# Design review of a minibinder against a Sphingomonadaceae ABM domain-containing protein

The target was an ABM domain-containing protein from Sphingomonadaceae.

Target sequence: MMVNMKMALGMAAALAMAAPAAAAEYDGVVAHILAKPGKRDALIDAMRPLVAMKGCIDLVIAKDSQNEDGIWLTEIWASKQLHEEAAKGEVFTKALVNMRPLMVSIDQNYKTVPVFGTRLK

Starting binder sequence: LEELIREAREAWVEAMRGWFEDILEANPNLSPEEVEKIREFFEEEIELANAPDEEFLEELEMLIKIDEMFPGMSDYFEPVREVYEELLEEMA

Folding the sequences together gives this model.
Amino acid sequence: MMVNMKMALGMAAALAMAAPAAAAEYDGVVAHILAKPGKRDALIDAMRPLVAMKGCIDLVIAKDSQNEDGIWLTEIWASKQLHEEAAKGEVFTKALVNMRPLMVSIDQNYKTVPVFGTRLK
Amino acid sequence: LEELIREAREAWVEAMRGWFEDILEANPNLSPEEVEKIREFFEEEIELANAPDEEFLEELEMLIKIDEMFPGMSDYFEPVREVYEELLEEMA
Repeated sequence: MMVNMKMALGMAAALAMAAPAAAAEYDGVVAHILAKPGKRDALIDAMRPLVAMKGCIDLVIAKDSQNEDGIWLTEIWASKQLHEEAAKGEVFTKALVNMRPLMVSIDQNYKTVPVFGTRLK
Repeated sequence: LEELIREAREAWVEAMRGWFEDILEANPNLSPEEVEKIREFFEEEIELANAPDEEFLEELEMLIKIDEMFPGMSDYFEPVREVYEELLEEMA
């Protein structure tokens, strides 16, 4: 009886864990980026292609109303795995090439676990 | 301190080369023009390993923060991050 062996206990626990863990959690980021003086609009334009990243459910780019160089960024990903794979993708890479020269810093960067939203299913 | 910065410069060059190669491997349909723009970016990043310490450390910090937004890049930056964290400890 394989169930009573050391490997059987591991397999039984894995099966039980696999059933509850079949649902992937969303992965999220909230960040604040400072553009070079006078370059915020150009940086936002360089960011526009990022909306096409595979696995990205939503990307919201907002001007900071209290800092003329500031940009607020909100990302919602279908899964952590898809988020991690974006770094190798051409959409992110081509955008990064154009964005990096316009950036001064990322002075706030928070990982989140999105729970619900108008565009989440 | 100088030894840690030298280690960070070496890790940086290896990270940039590895990242560039993986991008090309993952995206075989990139046009030659697109590949050249990406190559120029990474060549400029690699050249920062020869920049004065302040300029190099600013770029190192920036890309580590970018990596925090996209954890998948951590495969390339893990050695760089380890040295950077040690640098922060030494400068504190």

All structures and outcomes here were predicted by computation, and none was checked by experiment.

1. As far as predicted binding went, Met62Asp + Met69Phe + Phe70Arg was detrimental relative to the starting binder, which remained the working design. Asp62 gave up methionine's packing against target Arg100 and Met103 through Ile106, and Phe69 lost target Leu73. Arg70 formed a salt bridge with target Glu75 but left Met53, Trp77 and Phe92, suggesting that charge was a poor substitute for nonpolar packing.

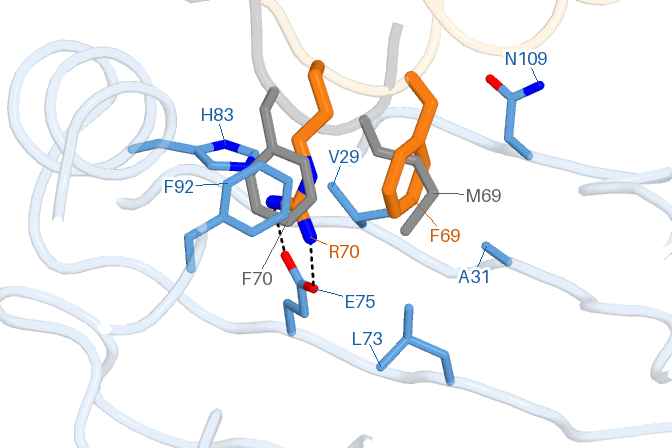
Met69Phe + Phe70Arg near target Leu73, Glu75, His83 and Phe92, with old side chains gray, new ones orange and target residues blue. The close-ups each come from a single predicted structure, whose polar contacts are dashed; the text goes by what most predictions agree on, which may be fewer bonds.

2. Carrying Phe41Tyr + Glu59Gln, the binder was predicted to bind worse than the working design. Tyr41 kept the ring's contacts with target Leu96, Val97 and Arg100, while Gln59 traded a salt bridge to that arginine for a hydrogen bond. The lost charge may have mattered, although binder Glu45 picked up the bridge.

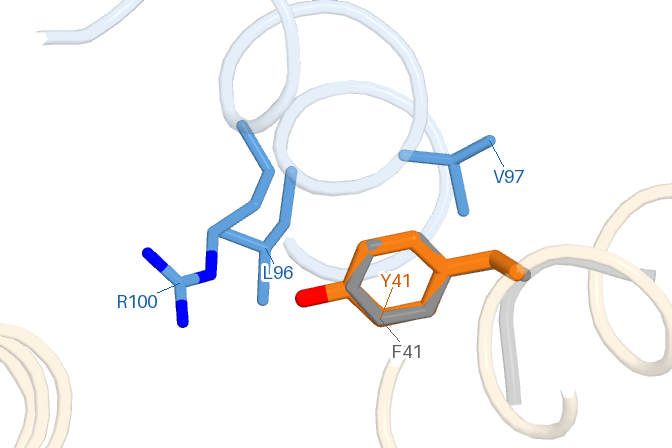
Phe41Tyr beside target Leu96, Val97 and Arg100.

3. The binder received Glu45Asp + Met73Gln, and the computed outcome for binding was a decline. Asp45 gained a salt bridge to target Arg100, but Gln73 only grazed target Ala87, where methionine had packed. Binder Trp19 also lost its hydrogen bond to that alanine's backbone. These losses may have outweighed the new charge pair.

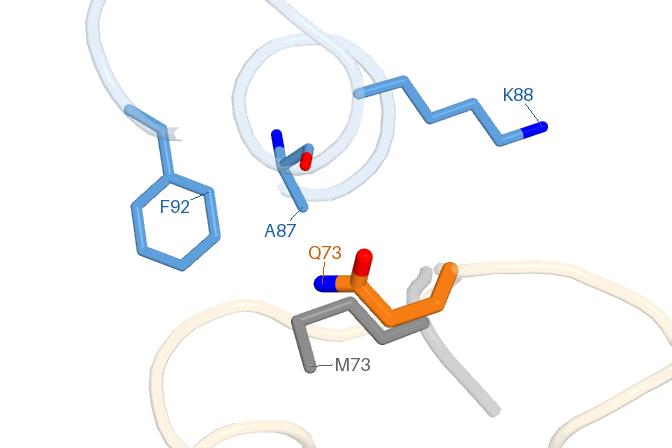
Met73Gln beside target Ala87, Lys88 and Phe92.

4. Ile38Tyr + Glu59Tyr appeared strongly detrimental to predicted binding. Ile38 had rested on target Thr93, and Glu59 had paired with target Arg100. The variant could not be placed reliably on the target, so crowding and lost charge remained only possible causes.

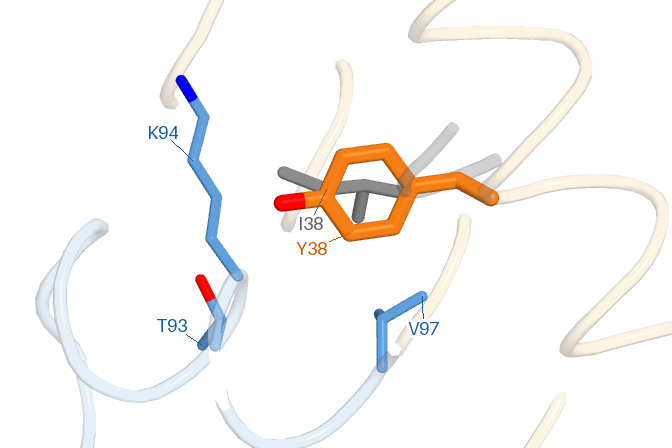
Ile38Tyr beside target Thr93, Lys94 and Val97.

5. For modelled binding, Glu68Asp + Pro71Ser was detrimental. Position 68 stayed at the fringe of the interface, near target Asn109. In the binder's loop, Pro71 had packed against target His83 and Glu84, which serine hardly reached. Losing proline's rigidity may also have loosened the neighbouring Phe70, which parted from target Met53 and Trp77.

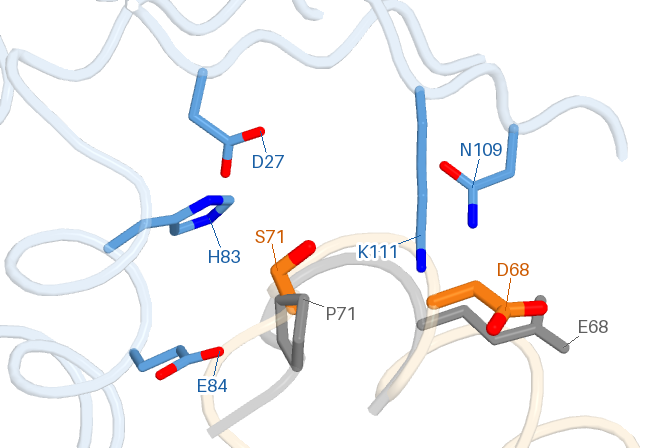
Glu68Asp + Pro71Ser near target His83, Glu84, Asn109 and Lys111.

6. With Phe41Met + Glu59Lys, the binder was expected to bind far worse than the working design. No dependable complex emerged. The edits removed a ring from target Leu96 and Val97 and reversed the charge facing target Arg100, either of which could have hurt.

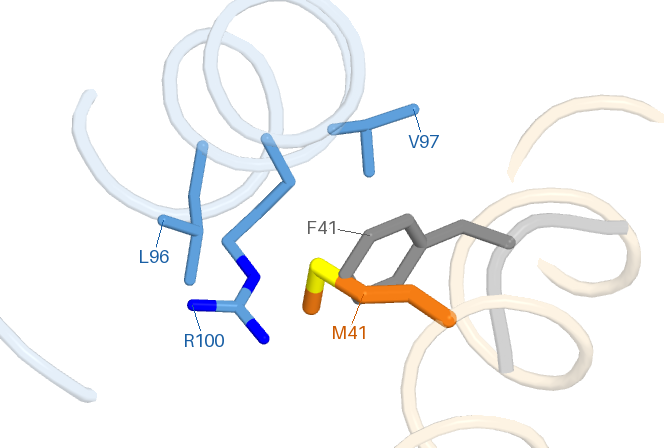
Phe41Met beside target Leu96, Val97 and Arg100.

7. The edits Leu30Lys + Phe41Leu + Lys65Met were made, and predicted binding fell steeply. The original residues had touched target Glu90, the helix bearing Val97, and Ile106, respectively. The variant's placement was too uncertain for contacts to explain the fall.

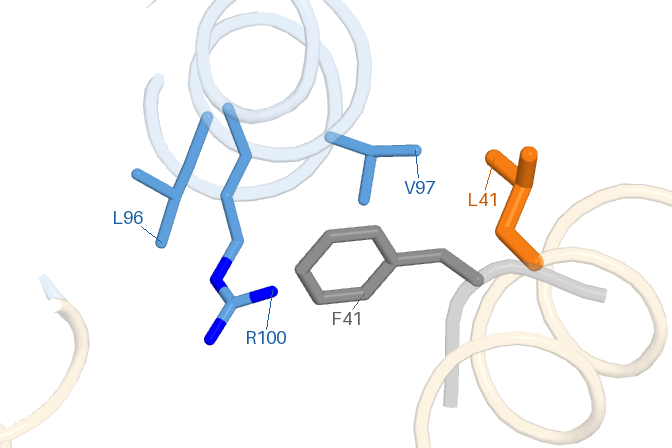
Phe41Leu beside target Leu96, Val97 and Arg100.

8. Trp19Phe + Phe70Leu + Met73Leu appeared very harmful to computed binding. Phe19, lacking the indole NH, lost the hydrogen bond to the backbone of target Ala87, and it also left target Leu96. Leu70 retained only target Phe92, while Leu73 still met target Ala87. Shrinking two aromatic side chains plausibly left the interface underfilled.

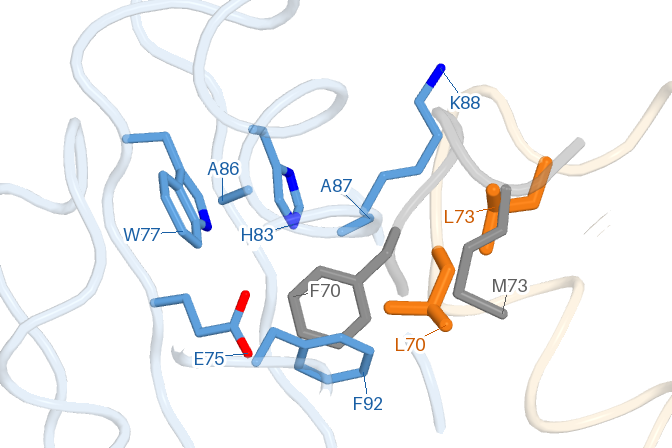
Phe70Leu + Met73Leu near target Glu75, Trp77, Ala87 and Phe92.

9. As far as predicted binding went, Ile23Thr + Phe70Tyr was neutral, and the working design stayed unchanged. Thr23 preserved the contact with target Thr93. Tyr70 kept target Met53 and Phe92, exchanged Trp77 for His83 and added a hydrogen bond to Glu75. Binder Trp19 lost its hydrogen bond, so gains and losses may have cancelled.

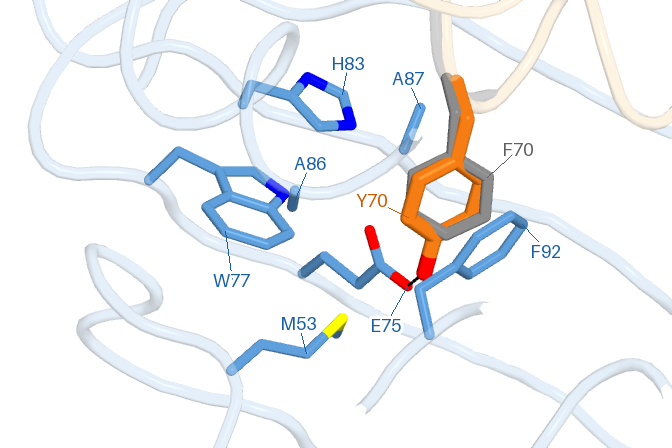
Phe70Tyr among target Met53, Glu75, Trp77, His83 and Phe92.

10. Carrying Leu30Tyr + Met62Leu, the binder was predicted to bind better and became the working design. The larger Tyr30 lay against target Lys94 as well as Glu90. Leu62 kept target Arg100, Ser105 and Ile106 while releasing Met103 and Val104. Binder Met69 newly reached target Val29, and binder Phe70 reached target Leu50 and Leu59. Broader packing perhaps outweighed hydrogen bonds lost by binder Trp19 and Asn27, though neither edit was tested alone.

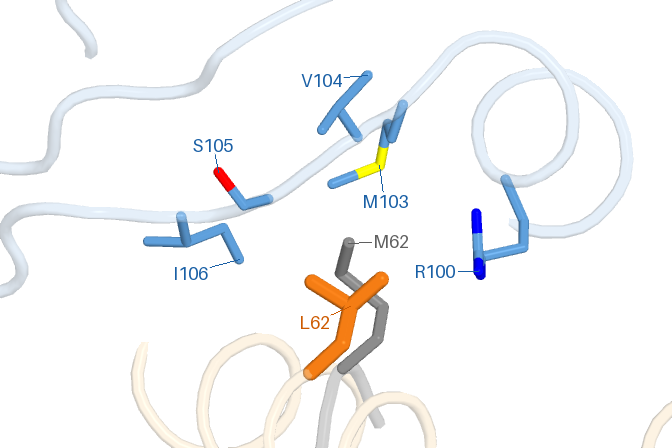
Met62Leu beside target Arg100 and Met103 through Ile106.

11. Ala11Leu + Asp67Ser + Phe70Tyr was introduced, and the outcome for modelled binding was a large decline. Positions 11 and 67 had no lasting target contact before or after. Tyr70 hydrogen-bonded to target Glu75 but lost Leu50, Leu59, Leu73 and Trp77 from its pocket. Binder Lys65 and Glu68 also lost hydrogen bonds to target Asn109.

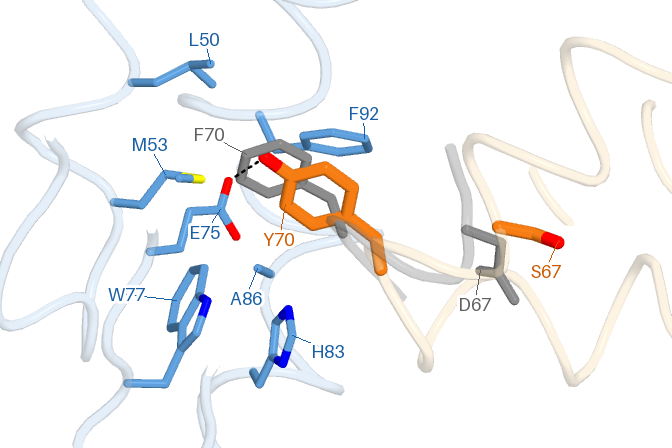
Asp67Ser + Phe70Tyr with target Leu50, Met53, Glu75 and Trp77.

12. Asp67Ser + Phe70Tyr appeared strongly detrimental to predicted binding, so the previous decline had not required Ala11Leu. Tyr70 made the same exchange of contacts, and the bonds to target Asn109 again disappeared. In both variants binder Ile66 left target Leu96, hinting that the binder's third helix had shifted.

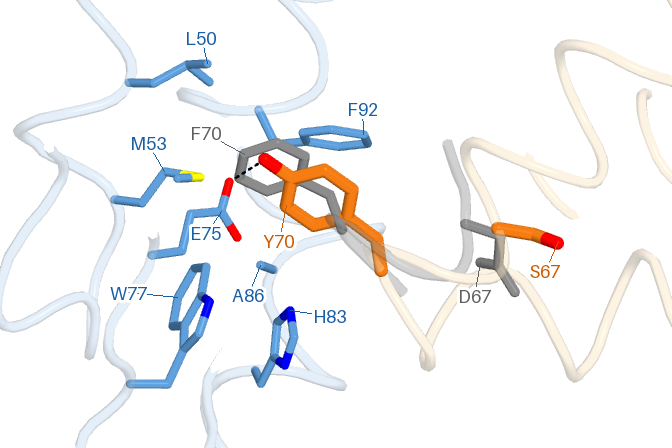
Asp67Ser + Phe70Tyr with target Met53, Glu75, Trp77 and Phe92.

13. In terms of computed binding, Ile23Gln + Phe70Leu + Pro71Ser was highly detrimental. Gln23 added hydrogen bonds to target Lys88 and Thr93, and Ser71 swapped packing on target His83 and Glu84 for a bond to Lys111. Leu70 touched only target Ala87 and Phe92. The new polar contacts apparently could not compensate for a largely vacated pocket.

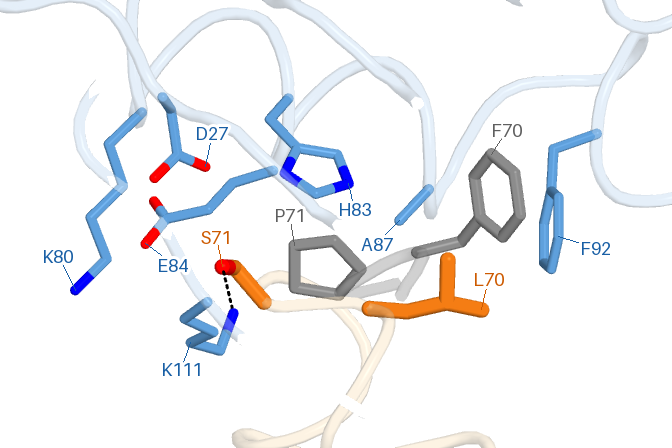
Phe70Leu + Pro71Ser near target His83, Glu84, Ala87, Phe92 and Lys111.

14. With Phe70Tyr + Glu86Lys, the binder was predicted to bind far worse than the working design. Glu86, in the binder's fourth helix, had made no stable target contact, and the variant yielded no trustworthy arrangement. Contacts therefore did not explain the result.

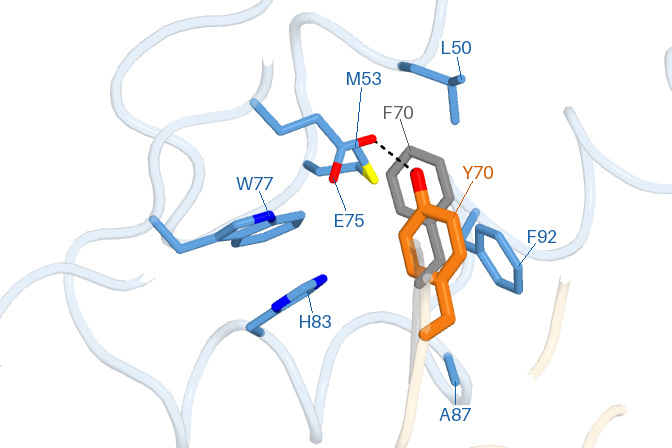
Phe70Tyr among target Leu50, Met53, Glu75 and Phe92.

15. The binder received Ala11Leu + Phe70Tyr, and predicted binding was about unchanged, so neither edit was kept. Leu11 stayed off the target, while Tyr70 again traded some pocket packing for a hydrogen bond to target Glu75. Variant 11 differed only by Asp67Ser, which implicated that edit in its decline, at least alongside Tyr70.

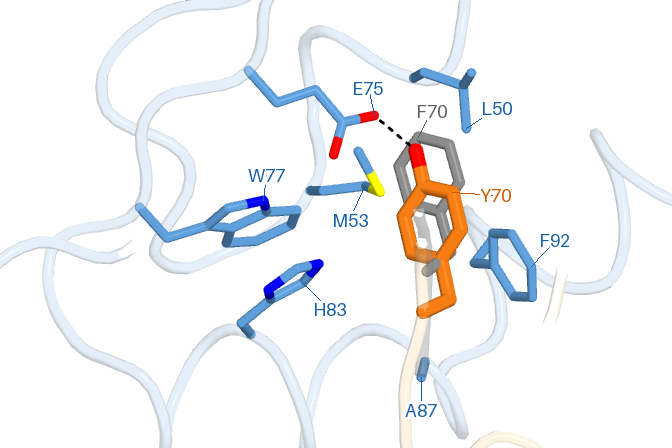
Phe70Tyr among target Met53, Glu75, Ala87 and Phe92.

16. Ala11Leu + Phe77Leu appeared beneficial to modelled binding, and both edits entered the working design. Neither position, in the binder's first and fourth helices, steadily touched the target before or after. The contacts offered no explanation, although better packing within the binder was a possibility.

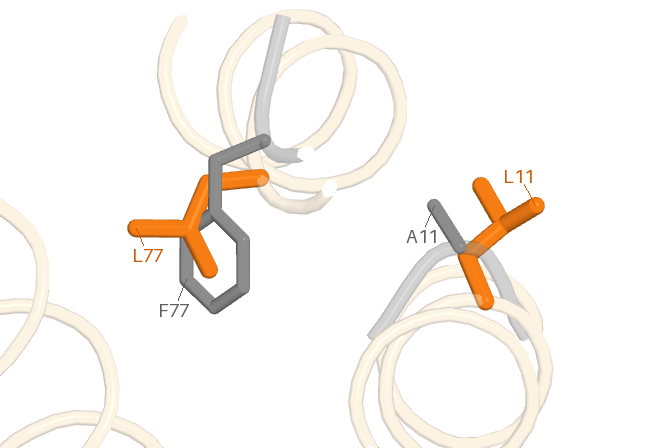
Ala11Leu + Phe77Leu, with no target residue near enough to be drawn.

17. As far as predicted binding went, Leu48Val + Phe70Tyr + Val83Ile was beneficial, and all three edits joined the working design. Positions 48 and 83 remained off the interface. Tyr70 packed less widely than phenylalanine but kept target Met53 and Phe92 and hydrogen-bonded to Glu75. Binder Gly72 gained a backbone hydrogen bond to target Lys88, and binder Met73 met target Phe92. Earlier Tyr70 variants had brought no gain, so the accompanying edits or the altered scaffold probably mattered.

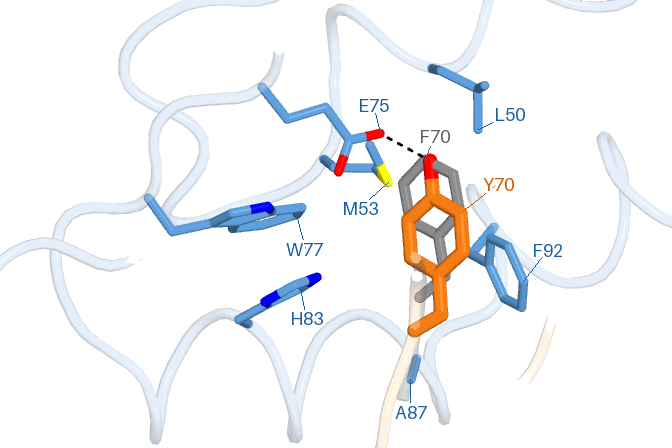
Phe70Tyr among target Met53, Glu75, Trp77 and Phe92.

18. Carrying Phe41Leu + Glu59Asp, the binder was expected to bind far worse than the working design. Leu41 kept target Val97 but lost Arg100, and the shorter Asp59 replaced its salt bridge to that arginine with a backbone hydrogen bond. Binder Leu62 also left the arginine. New contacts to it from binder Glu45 and Leu63 seemingly did not make up the difference.

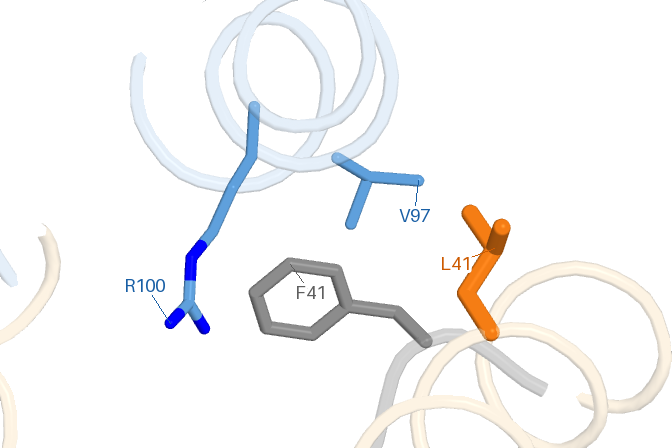
Phe41Leu beside target Val97 and Arg100.

19. Met69Phe + Tyr70Ile was introduced, and computed binding dropped sharply. Met69 had fitted against target strand residues Val29, Ala31, Leu73 and Ile106. No reliable complex was obtained, but a rigid ring may have fitted poorly there, and Ile70 could supply neither tyrosine's ring nor its hydrogen bond to target Glu75.

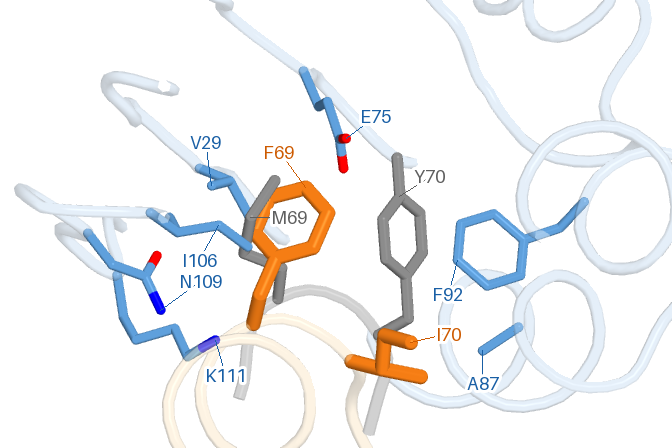
Met69Phe + Tyr70Ile near target Val29, Glu75, Phe92 and Ile106.

The best design overall was variant 17, predicted to bind far better than the starting binder, with a confidently modelled interface. It carried Ala11Leu + Leu30Tyr + Leu48Val + Met62Leu + Phe70Tyr + Phe77Leu + Val83Ile.

Final binder sequence: LEELIREARELWVEAMRGWFEDILEANPNYSPEEVEKIREFFEEEIEVANAPDEEFLEELELLIKIDEMYPGMSDYLEPVREIYEELLEEMA

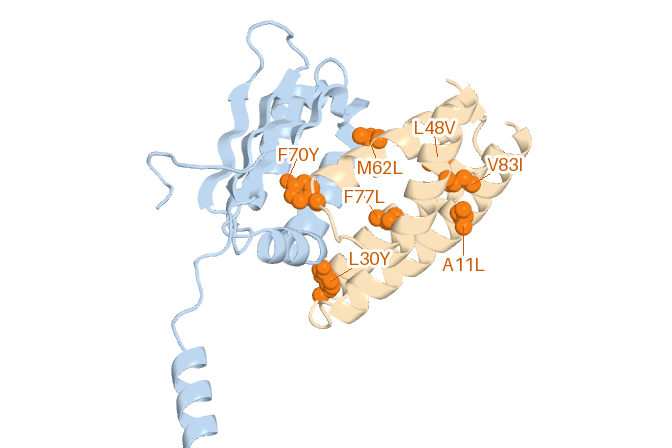
The whole final complex, with the target pale blue, the binder pale orange and side chains that differ from the start as orange spheres.

The predictions favored an aromatic ring at binder position 70, against target Met53, Glu75 and Phe92. Phenylalanine served, as did tyrosine in some backgrounds. Beside it, they favored flexible Met69 on the target's nonpolar strands and Pro71 against target His83 and Glu84. Target Arg100 was best surrounded by the binder's aromatic Phe41, acidic Glu59 and nonpolar Leu62. Along the same target helix, the favored design placed Trp19 on target Leu96, Ile38 on target Thr93, and Tyr30 across target Glu90 and Lys94.

Because edits came in groups, most of these preferences were inferences. The predictions argued against aliphatic or charged residues at binder position 70, against replacing binder Phe41, Glu59, Met69 or Pro71, and against giving up extensive packing for scattered polar contacts. Away from the interface, they favored certain combined nonpolar swaps while keeping the binder's acidic Asp67 and, less certainly, Glu86.